Client: What is the target?

Consultant: It is a LacI family DNA-binding transcriptional regulator from Woeseia sp., possibly just one domain of it.

Client: Here is its sequence: MISNSPTSDATLSDVAERAGVSIKTASRVVNNEEHVRPTTRAQVLAAVVALNYRPNEYARYLASRRSSHRP

The starting binder is this nanobody: QVQLQESGGGLVQAGGSLRLSCAASGGIFVGMNAAWFRQAPGKAREFAAGINPFGDITDYEDSVKGRFTISRDNAKNTMYLQMNSLKPEDTAVYYCAAGNSLNNYDFRSEDKYDYWGKGTQVTVSS

Modelled complex:
Amino acid sequence: MISNSPTSDATLSDVAERAGVSIKTASRVVNNEEHVRPTTRAQVLAAVVALNYRPNEYARYLASRRSSHRP
Amino acid sequence: QVQLQESGGGLVQAGGSLRLSCAASGGIFVGMNAAWFRQAPGKAREFAAGINPFGDITDYEDSVKGRFTISRDNAKNTMYLQMNSLKPEDTAVYYCAAGNSLNNYDFRSEDKYDYWGKGTQVTVSS
Repeated sequence: MISNSPTSDATLSDVAERAGVSIKTASRVVNNEEHVRPTTRAQVLAAVVALNYRPNEYARYLASRRSSHRP
Repeated sequence: QVQLQESGGGLVQAGGSLRLSCAASGGIFVGMNAAWFRQAPGKAREFAAGINPFGDITDYEDSVKGRFTISRDNAKNTMYLQMNSLKPEDTAVYYCAAGNSLNNYDFRSEDKYDYWGKGTQVTVSS
């Protein structure tokens, strides 16, 4: 069983629990959906940072860096 | 509702240093992009420095690069701007700003920031 230390094992459920919101609400925030109160959005994003939750967007960012530098 | 308050401004001689602080209250600042903007007398407000929520991506306007350092302390809900080698042209009101970080890697556009401080005056004498 191998775990990657630089990345968090945090899930969206963990984000929701820490932020005090439903999983659906956490999902709406992390997918940048509209119609979420600014205070709720802030609470979820604070949980995202605290848990180092970096899902597909971080992977996309890394992939875009690597494809621009292929020798 | 995040409320932002700058501090640390003042009068300083050219070549000197100041450290600005931006304290957030009444809401959650952690998780937002944050930035410093400045407005010199008679000029439009311009971007100075920006930082992502994790603190590991920063951006600087060319005229301050190498002299200014943006940082944040998420445990204290505070952002900082260390300003070294100050010049008279750095004289301005400095504003901290915070906004949505999701799918937003453009720190420079004012319309990406929802919350703004009232500003702190920095005056650099020759």

Where is the site?

Consultant: It spans target helices carrying Arg41, Leu45, Val49, Tyr58 and Tyr61, along with loop residues such as Asn32 and Arg54. Numbering is sequential along each chain, with no antibody scheme. Every structure and binding outcome here is a computational prediction, not a measurement. The starting nanobody has no reliably modelled position on the target.

Client: Are binder substitutions Phe54 to Thr, Ser101 to Arg, Asn103 to Leu and Tyr115 to Phe likely to hurt the interaction?

Consultant: Yes, they are predicted to hurt it. Position 54 in CDR2 gives up an aromatic ring, while the other changes lie in CDR3. Neither version docks convincingly, so contacts cannot explain the decline.

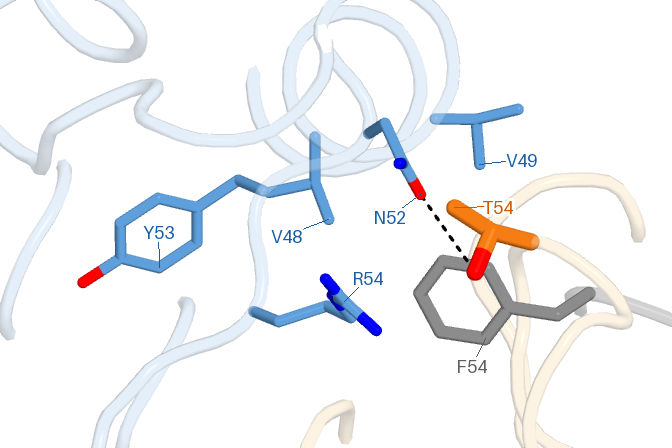
Binder Phe54 to Thr near target Val48, Val49 and Arg54, with the old side chain gray, the new one orange and target residues blue. Throughout, dashed lines are the polar contacts of just the one model drawn; some don't hold up in repeat predictions, and the text doesn't count them.

Client: If we introduced Phe54 to Ile, Asp56 to Glu and Leu102 to Ile, should we expect improvement?

Consultant: No, expect a decline. Charge and hydrophobic character are preserved, though side-chain shapes change. There is still no dependable placement to interpret, and the starting design stays.

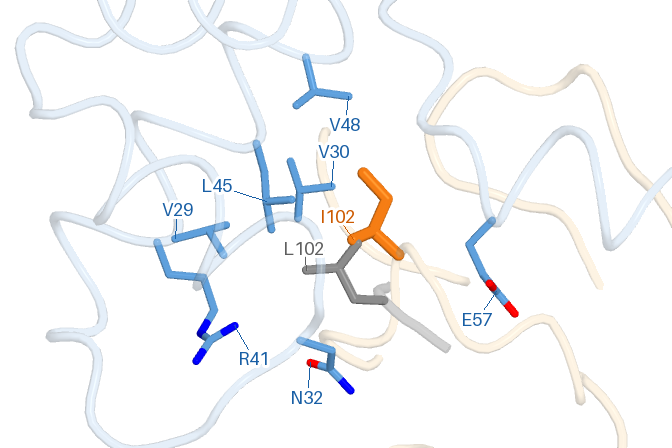
Binder Leu102 to Ile near target Val30, Leu45 and Val48.

Client: Briefly: Ile28 to Thr, Asn100 to Tyr, Asn103 to Arg and Arg108 to Ser?

Consultant: No real effect is predicted, although a defined interface appears. In CDR3, Tyr100 rests against target Arg41 and Leu45, while Arg103 meets target Asn31 and forms a salt bridge with Glu57. Binder Thr28 and Ser108 make no lasting contact. These substitutions are not kept.

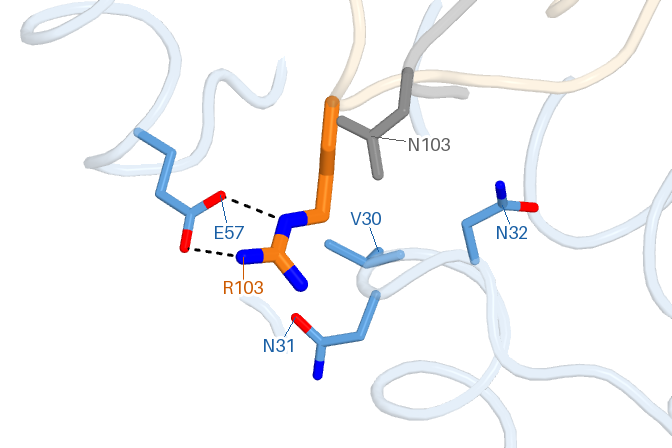
Binder Asn103 to Arg near target Asn31 and Glu57.

Client: Would Gly99 to Val, Asn100 to Tyr and Asn103 to Met hurt the interaction?

Consultant: No, they are predicted to help, and all three carry forward. The nanobody now has a credible position, with Tyr100 against target Arg41, Ala42 and Leu45, and Met103 against target Glu57 and Tyr58. These larger, less polar side chains plausibly cover the helices better than asparagine. Val99 makes no consistent contact but may restrict the loop. Tyr100 also appeared in the previous, neutral step, so it cannot take sole credit.

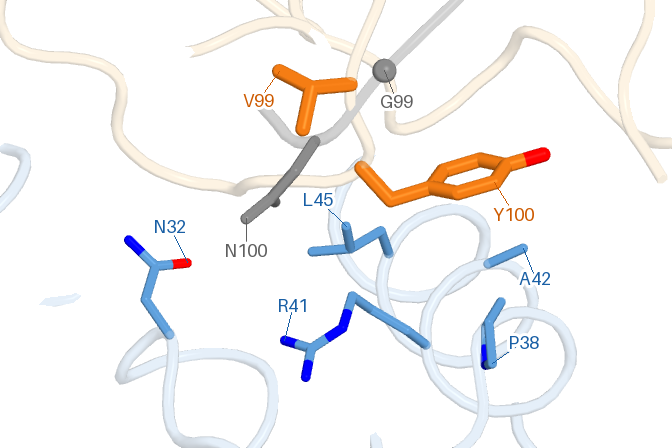
Binder Asn100 to Tyr and Gly99 to Val near target Arg41, Ala42 and Leu45.

Client: Should we expect improvement from Val30 to Phe, Gly31 to His and Leu102 to Val?

Consultant: No, expect a steep decline, with no reliable docking. In the best design so far, binder Val30 in CDR1 sits against target Ala46 and Val49, Gly31 grazes target Leu45 and Val49, and Leu102 meets target Val48 and Pro55. Two new rings may crowd the helix, while the shorter Val102 may not reach its partners.

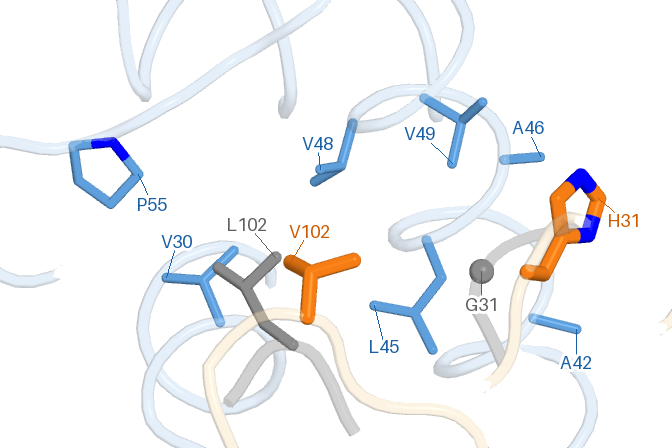
Binder Leu102 to Val and Gly31 to His near target Leu45, Val48, Val49 and Pro55.

Client: Briefly: Ile28 to Ala, Val30 to Ile, Ser101 to Thr and Asn104 to Asp?

Consultant: Little predicted effect, so none is kept. Binder Ile30 retains valine's contacts with target Ala46 and Val49. Thr101 and the backbone of Leu102 gain hydrogen bonds to target Asn32, but position 28 loses target Ala42, and position 104 loses its faint contact with target Tyr61. Gains and losses may cancel.

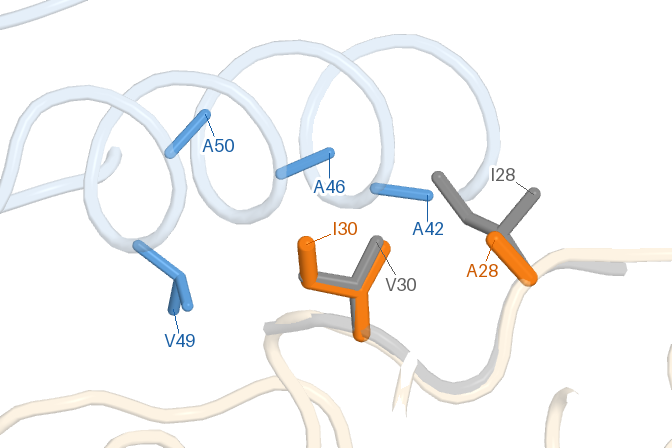
Binder Val30 to Ile and Ile28 to Ala near target Ala42, Ala46 and Val49.

Client: Is binder Val30 to Tyr, on its own, likely to hurt?

Consultant: Yes, predicted binding weakens. Valine fits against target Ala46 and Val49, whereas the tyrosine version has no trustworthy placement. Together with the isoleucine and phenylalanine variants, this suggests room for a small aliphatic side chain but not a ring.

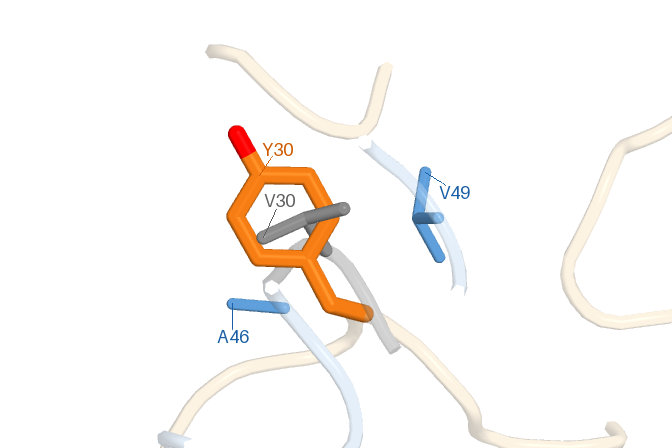
Binder Val30 to Tyr near target Ala46 and Val49.

Client: If we combined Val30 to Tyr with Ile57 to Phe, Leu102 to Met and Tyr105 to Lys, should the binder improve?

Consultant: No, expect a large decline and no settled position. Besides the contacts of binder Val30 and Leu102, this disturbs Ile57 in CDR2, which lies against target Tyr58, Tyr61 and Leu62, and Tyr105 in CDR3, which meets target Tyr61. The drop exceeds that of Tyr30 alone, so the other changes probably add harm.

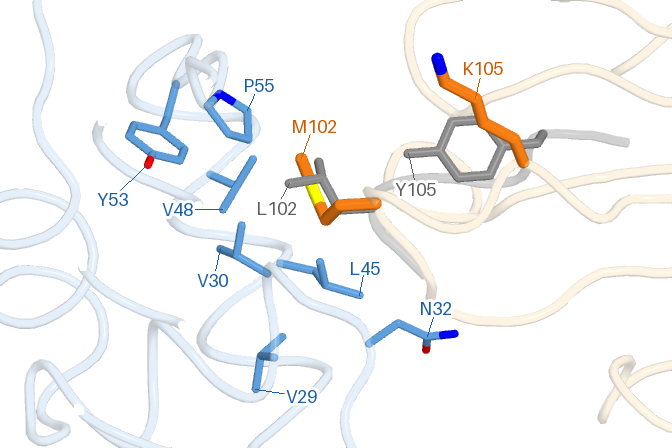
Binder Leu102 to Met and Tyr105 to Lys, shown with target Val30, Val48 and Pro55.

Client: Briefly: Ile57 to Arg, Asn104 to Leu and Ser109 to Pro?

Consultant: Essentially no predicted effect, and they are dropped. Arg57 loses isoleucine's contacts with target Tyr58, Tyr61 and Leu62, and neither Leu104 nor Pro109 engages the target. Binder Asn52 and Phe54 also lose target Tyr58, and binder Tyr105 loses Tyr61. The contacts don't explain why the outcome holds level.

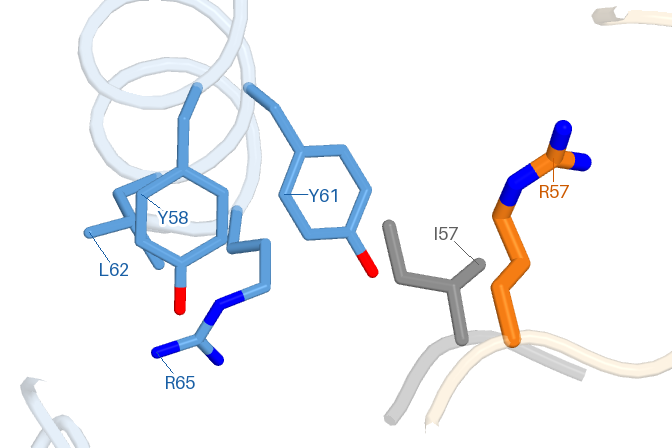
Binder Ile57 to Arg near target Tyr58, Tyr61, Leu62 and Arg65.

Client: Is Pro53 to Leu likely to hurt the interaction?

Consultant: No, it is predicted to help greatly, and it carries forward. Proline at this CDR2 position only brushes target Val49, while leucine packs against both Leu45 and Val49. Its longer side chain probably buries more of that hydrophobic helix face, and removing proline may also relax the backbone. As the only substitution, it gets the credit.

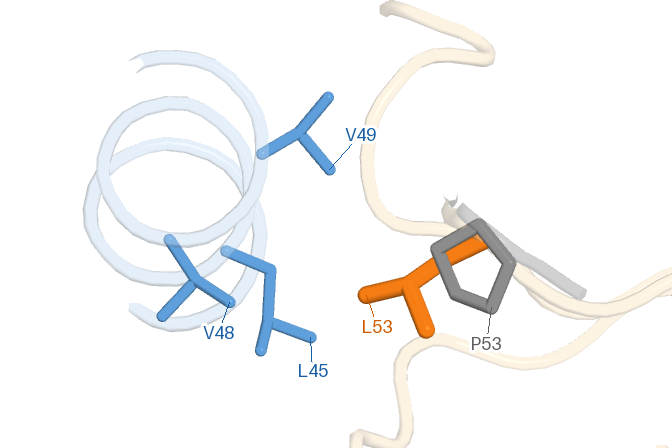
Binder Pro53 to Leu near target Leu45, Val48 and Val49.

Client: Should we expect improvement from Gly31 to Arg, Phe54 to Asn, Asp56 to Gly and Met103 to Leu?

Consultant: No, expect a severe decline, with docking no longer reliable. Binder Phe54 spans target Val48, Val49, Asn52, Arg54 and Tyr58, and binder Asp56 forms a salt bridge with that arginine. Both the ring and the charge disappear. A bulky arginine also replaces Gly31 beside target Leu45 and Val49, and the methionine touching target Glu57 is exchanged. Any of these could contribute.

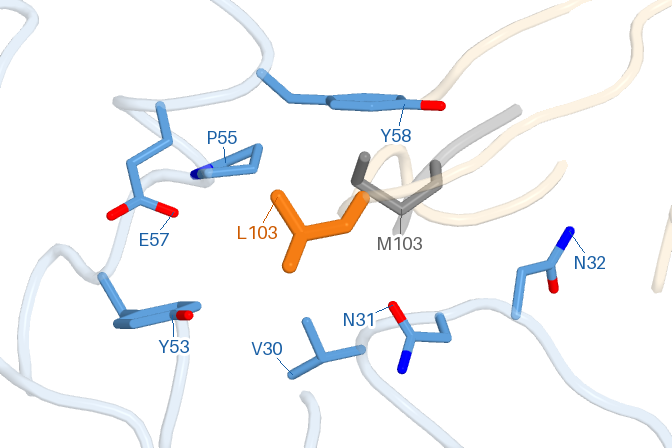
Binder Met103 to Leu near target Pro55, Glu57 and Tyr58.

Client: Briefly: Ile28 to Thr and Tyr105 to Phe?

Consultant: They improve predicted binding, and both are kept. Phe105 lies against target Tyr58 and Tyr61 just as tyrosine does, suggesting that the hydroxyl is dispensable. Binder Met103 gains contact with target Tyr58, while position 28 loses target Ala42 and Ser101 loses a hydrogen bond to target Asn32. Closer packing around Tyr58 may outweigh those losses, but neither substitution is isolated.

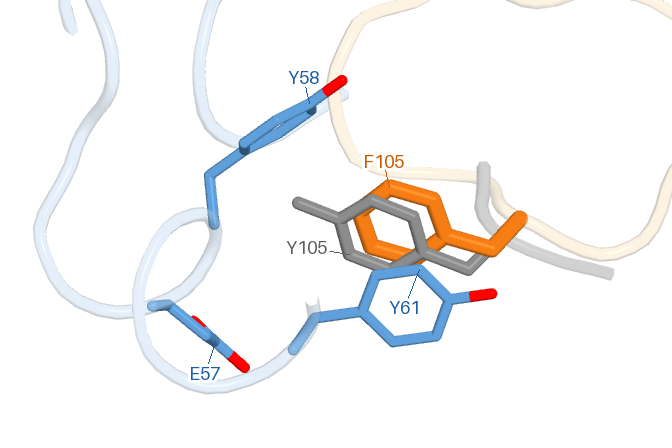
Binder Tyr105 to Phe near target Glu57, Tyr58 and Tyr61.

Client: Would Arg108 to Ser hurt?

Consultant: No, the predicted interaction stays about the same. Neither side chain at this CDR3 position holds on to the target, and binder Leu102 loses its contact with target Tyr58 at no evident cost. Arg108 remains.

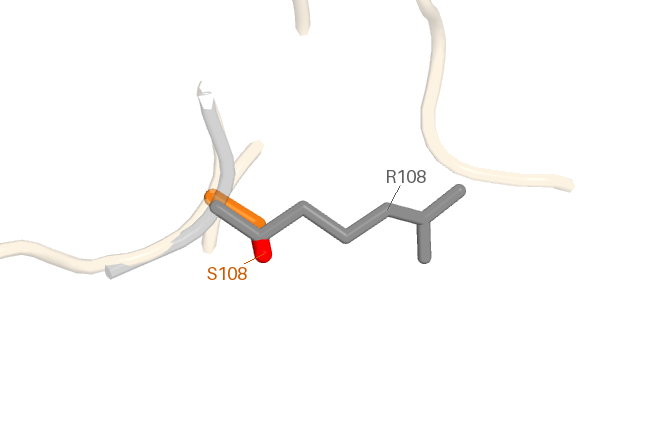
Binder Arg108 to Ser, with no target residue close enough to draw.

Client: If we introduced Phe54 to Leu and Gly55 to Ser, should the binder improve?

Consultant: No, expect a sharp decline and no dependable placement. Leucine is hydrophobic but may lack the flat surface that lets Phe54 stretch from target Val48 to Tyr58. Binder Gly55 only skims target Met1, yet its backbone flexibility could matter for the CDR2 turn.

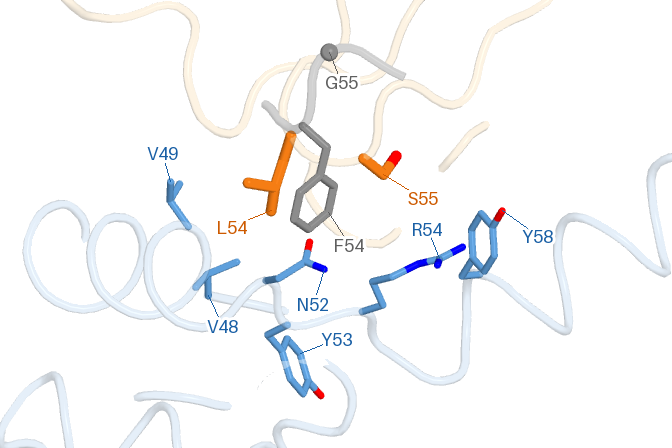
Binder Phe54 to Leu and Gly55 to Ser near target Val48, Val49, Arg54 and Tyr58.

Client: Briefly: binder Asn52 to Tyr and Asp56 to Phe?

Consultant: They badly impair predicted binding, and the model no longer docks convincingly. Binder Asn52 hydrogen-bonds to target Tyr58, while Asp56 touches target Met1 and pairs with Arg54. Aromatic rings here probably sacrifice both polar links and may crowd the loop.

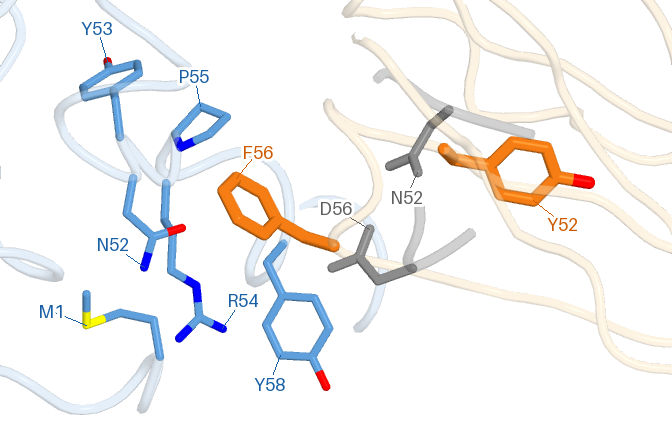
Binder Asp56 to Phe and Asn52 to Tyr near target Met1, Arg54 and Tyr58.

Client: Are Leu53 to Tyr, Gly55 to Asn and Phe105 to Ile likely to hurt?

Consultant: Yes, a large loss is predicted, with no stable placement. Tyrosine may be too bulky where Leu53 meets target Val49, and isoleucine removes the ring lying against target Tyr58 and Tyr61. Binder Gly55, near target Met1, is again replaced, so the blame cannot be divided.

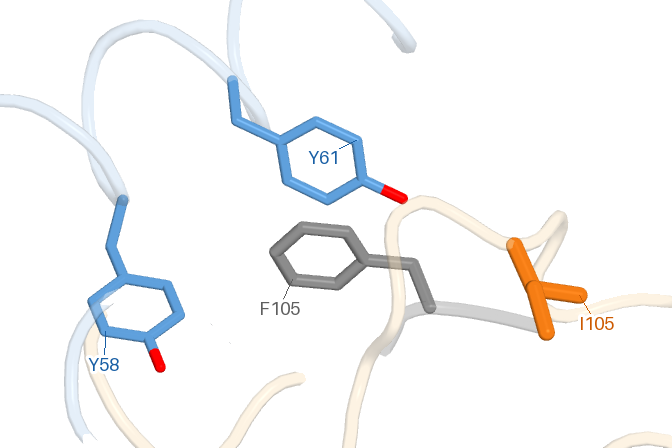
Binder Phe105 to Ile near target Tyr58 and Tyr61.

Client: Should we expect improvement from Ser101 to Asn, Asn104 to Leu, Ser109 to Pro and Lys112 to Gly?

Consultant: Yes, improvement is expected, and all four carry forward. Ser101 only grazes target Asn32 and Leu45, whereas Asn101 settles against Asn32, a suitably polar neighbour. The other three positions make no lasting target contact before or after, though they may shape CDR3. The credit belongs to the set.

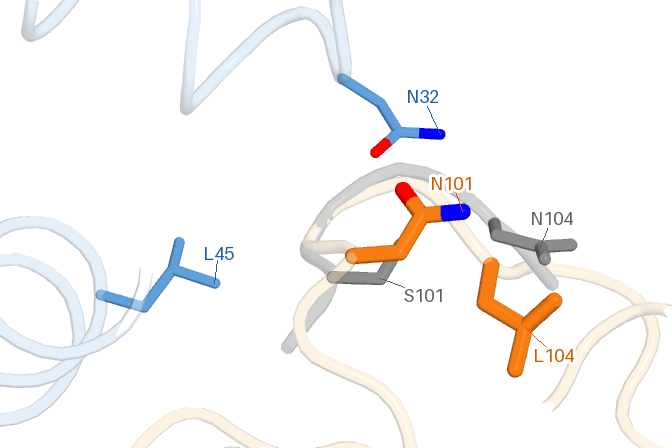
Binder Ser101 to Asn and Asn104 to Leu, shown with target Asn32 and Leu45.

Client: Briefly: Phe54 to Asp and Asn101 to Leu?

Consultant: They strongly impair predicted binding, leaving no credible docking. Aspartate puts a small, charged group where the ring covers target Val48, Val49 and Tyr58, probably a poor trade even with target Arg54 nearby. Leucine also removes the polar side chain beside target Asn32.

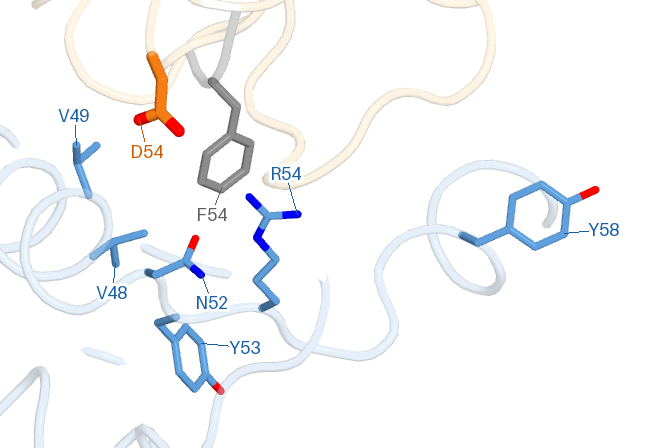
Binder Phe54 to Asp near target Val48, Val49, Arg54 and Tyr58.

Client: Would Leu102 to Ile and Tyr115 to Leu hurt?

Consultant: Yes, heavily, according to the prediction. Binder Leu102 reaches target Val30, Val48, Pro55 and Tyr58, but isoleucine keeps only Val30. Branching nearer the backbone may fit this hollow poorly. Position 115 also loses its light contact with target Pro38, and binder Tyr100 loses target Ala42.

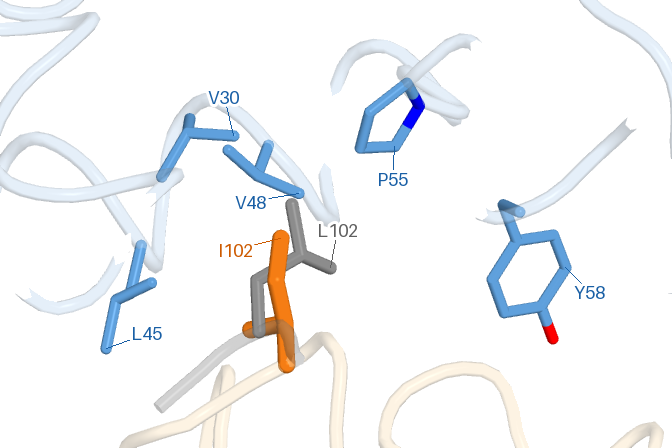
Binder Leu102 to Ile near target Val30, Val48, Pro55 and Tyr58.

Client: Which design is best overall?

Consultant: The one from the step that introduces Asn101. It also carries Thr28, Leu53, Val99, Tyr100, Met103, Leu104, Phe105, Pro109 and Gly112. Its modelled interface is confident, and its predicted binding is far better than the start's.

Its sequence is: QVQLQESGGGLVQAGGSLRLSCAASGGTFVGMNAAWFRQAPGKAREFAAGINLFGDITDYEDSVKGRFTISRDNAKNTMYLQMNSLKPEDTAVYYCAAVYNLMLFDFRPEDGYDYWGKGTQVTVSS

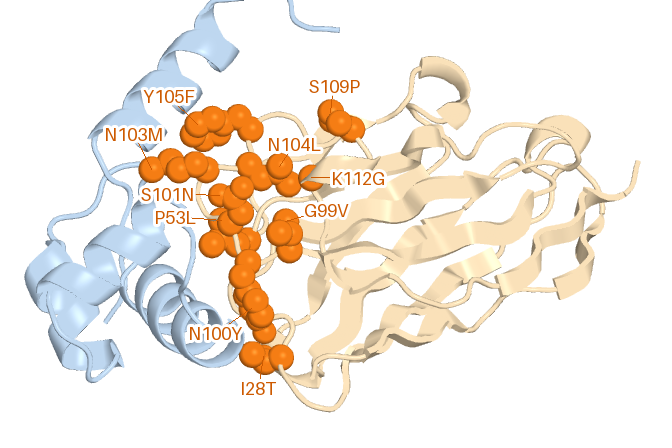
The whole final complex, with the target pale blue, the binder pale orange and side chains that differ from the start as orange spheres.

Client: What does this target want from a binder?

Consultant: The predictions favor well-fitted hydrophobic side chains, flanked by a few polar links. Around target Val48 and Val49, that means a small aliphatic residue at binder position 30, leucine at 53, phenylalanine at 54 and leucine at 102. Binder Tyr100 covers target Arg41, Ala42 and Leu45, while Met103 and Phe105 lie against target Tyr58. Binder Ile57 meets target Leu62 and Arg65, though that position seems more tolerant.

The favored polar pairs are binder Asn52 with target Tyr58, binder Asp56 with target Arg54, and binder Asn101 with target Asn32. The backbones of binder Thr58 and Phe105 add hydrogen bonds to target Arg65 and Tyr61, respectively.

The predictions argue against rings at binder position 30, bulk at 31, losing the ring at 105, and replacing Asn52, Phe54, Gly55, Asp56 or Leu102. Only the warning at position 30 rests on an isolated substitution; the others come from combined changes and are less certain.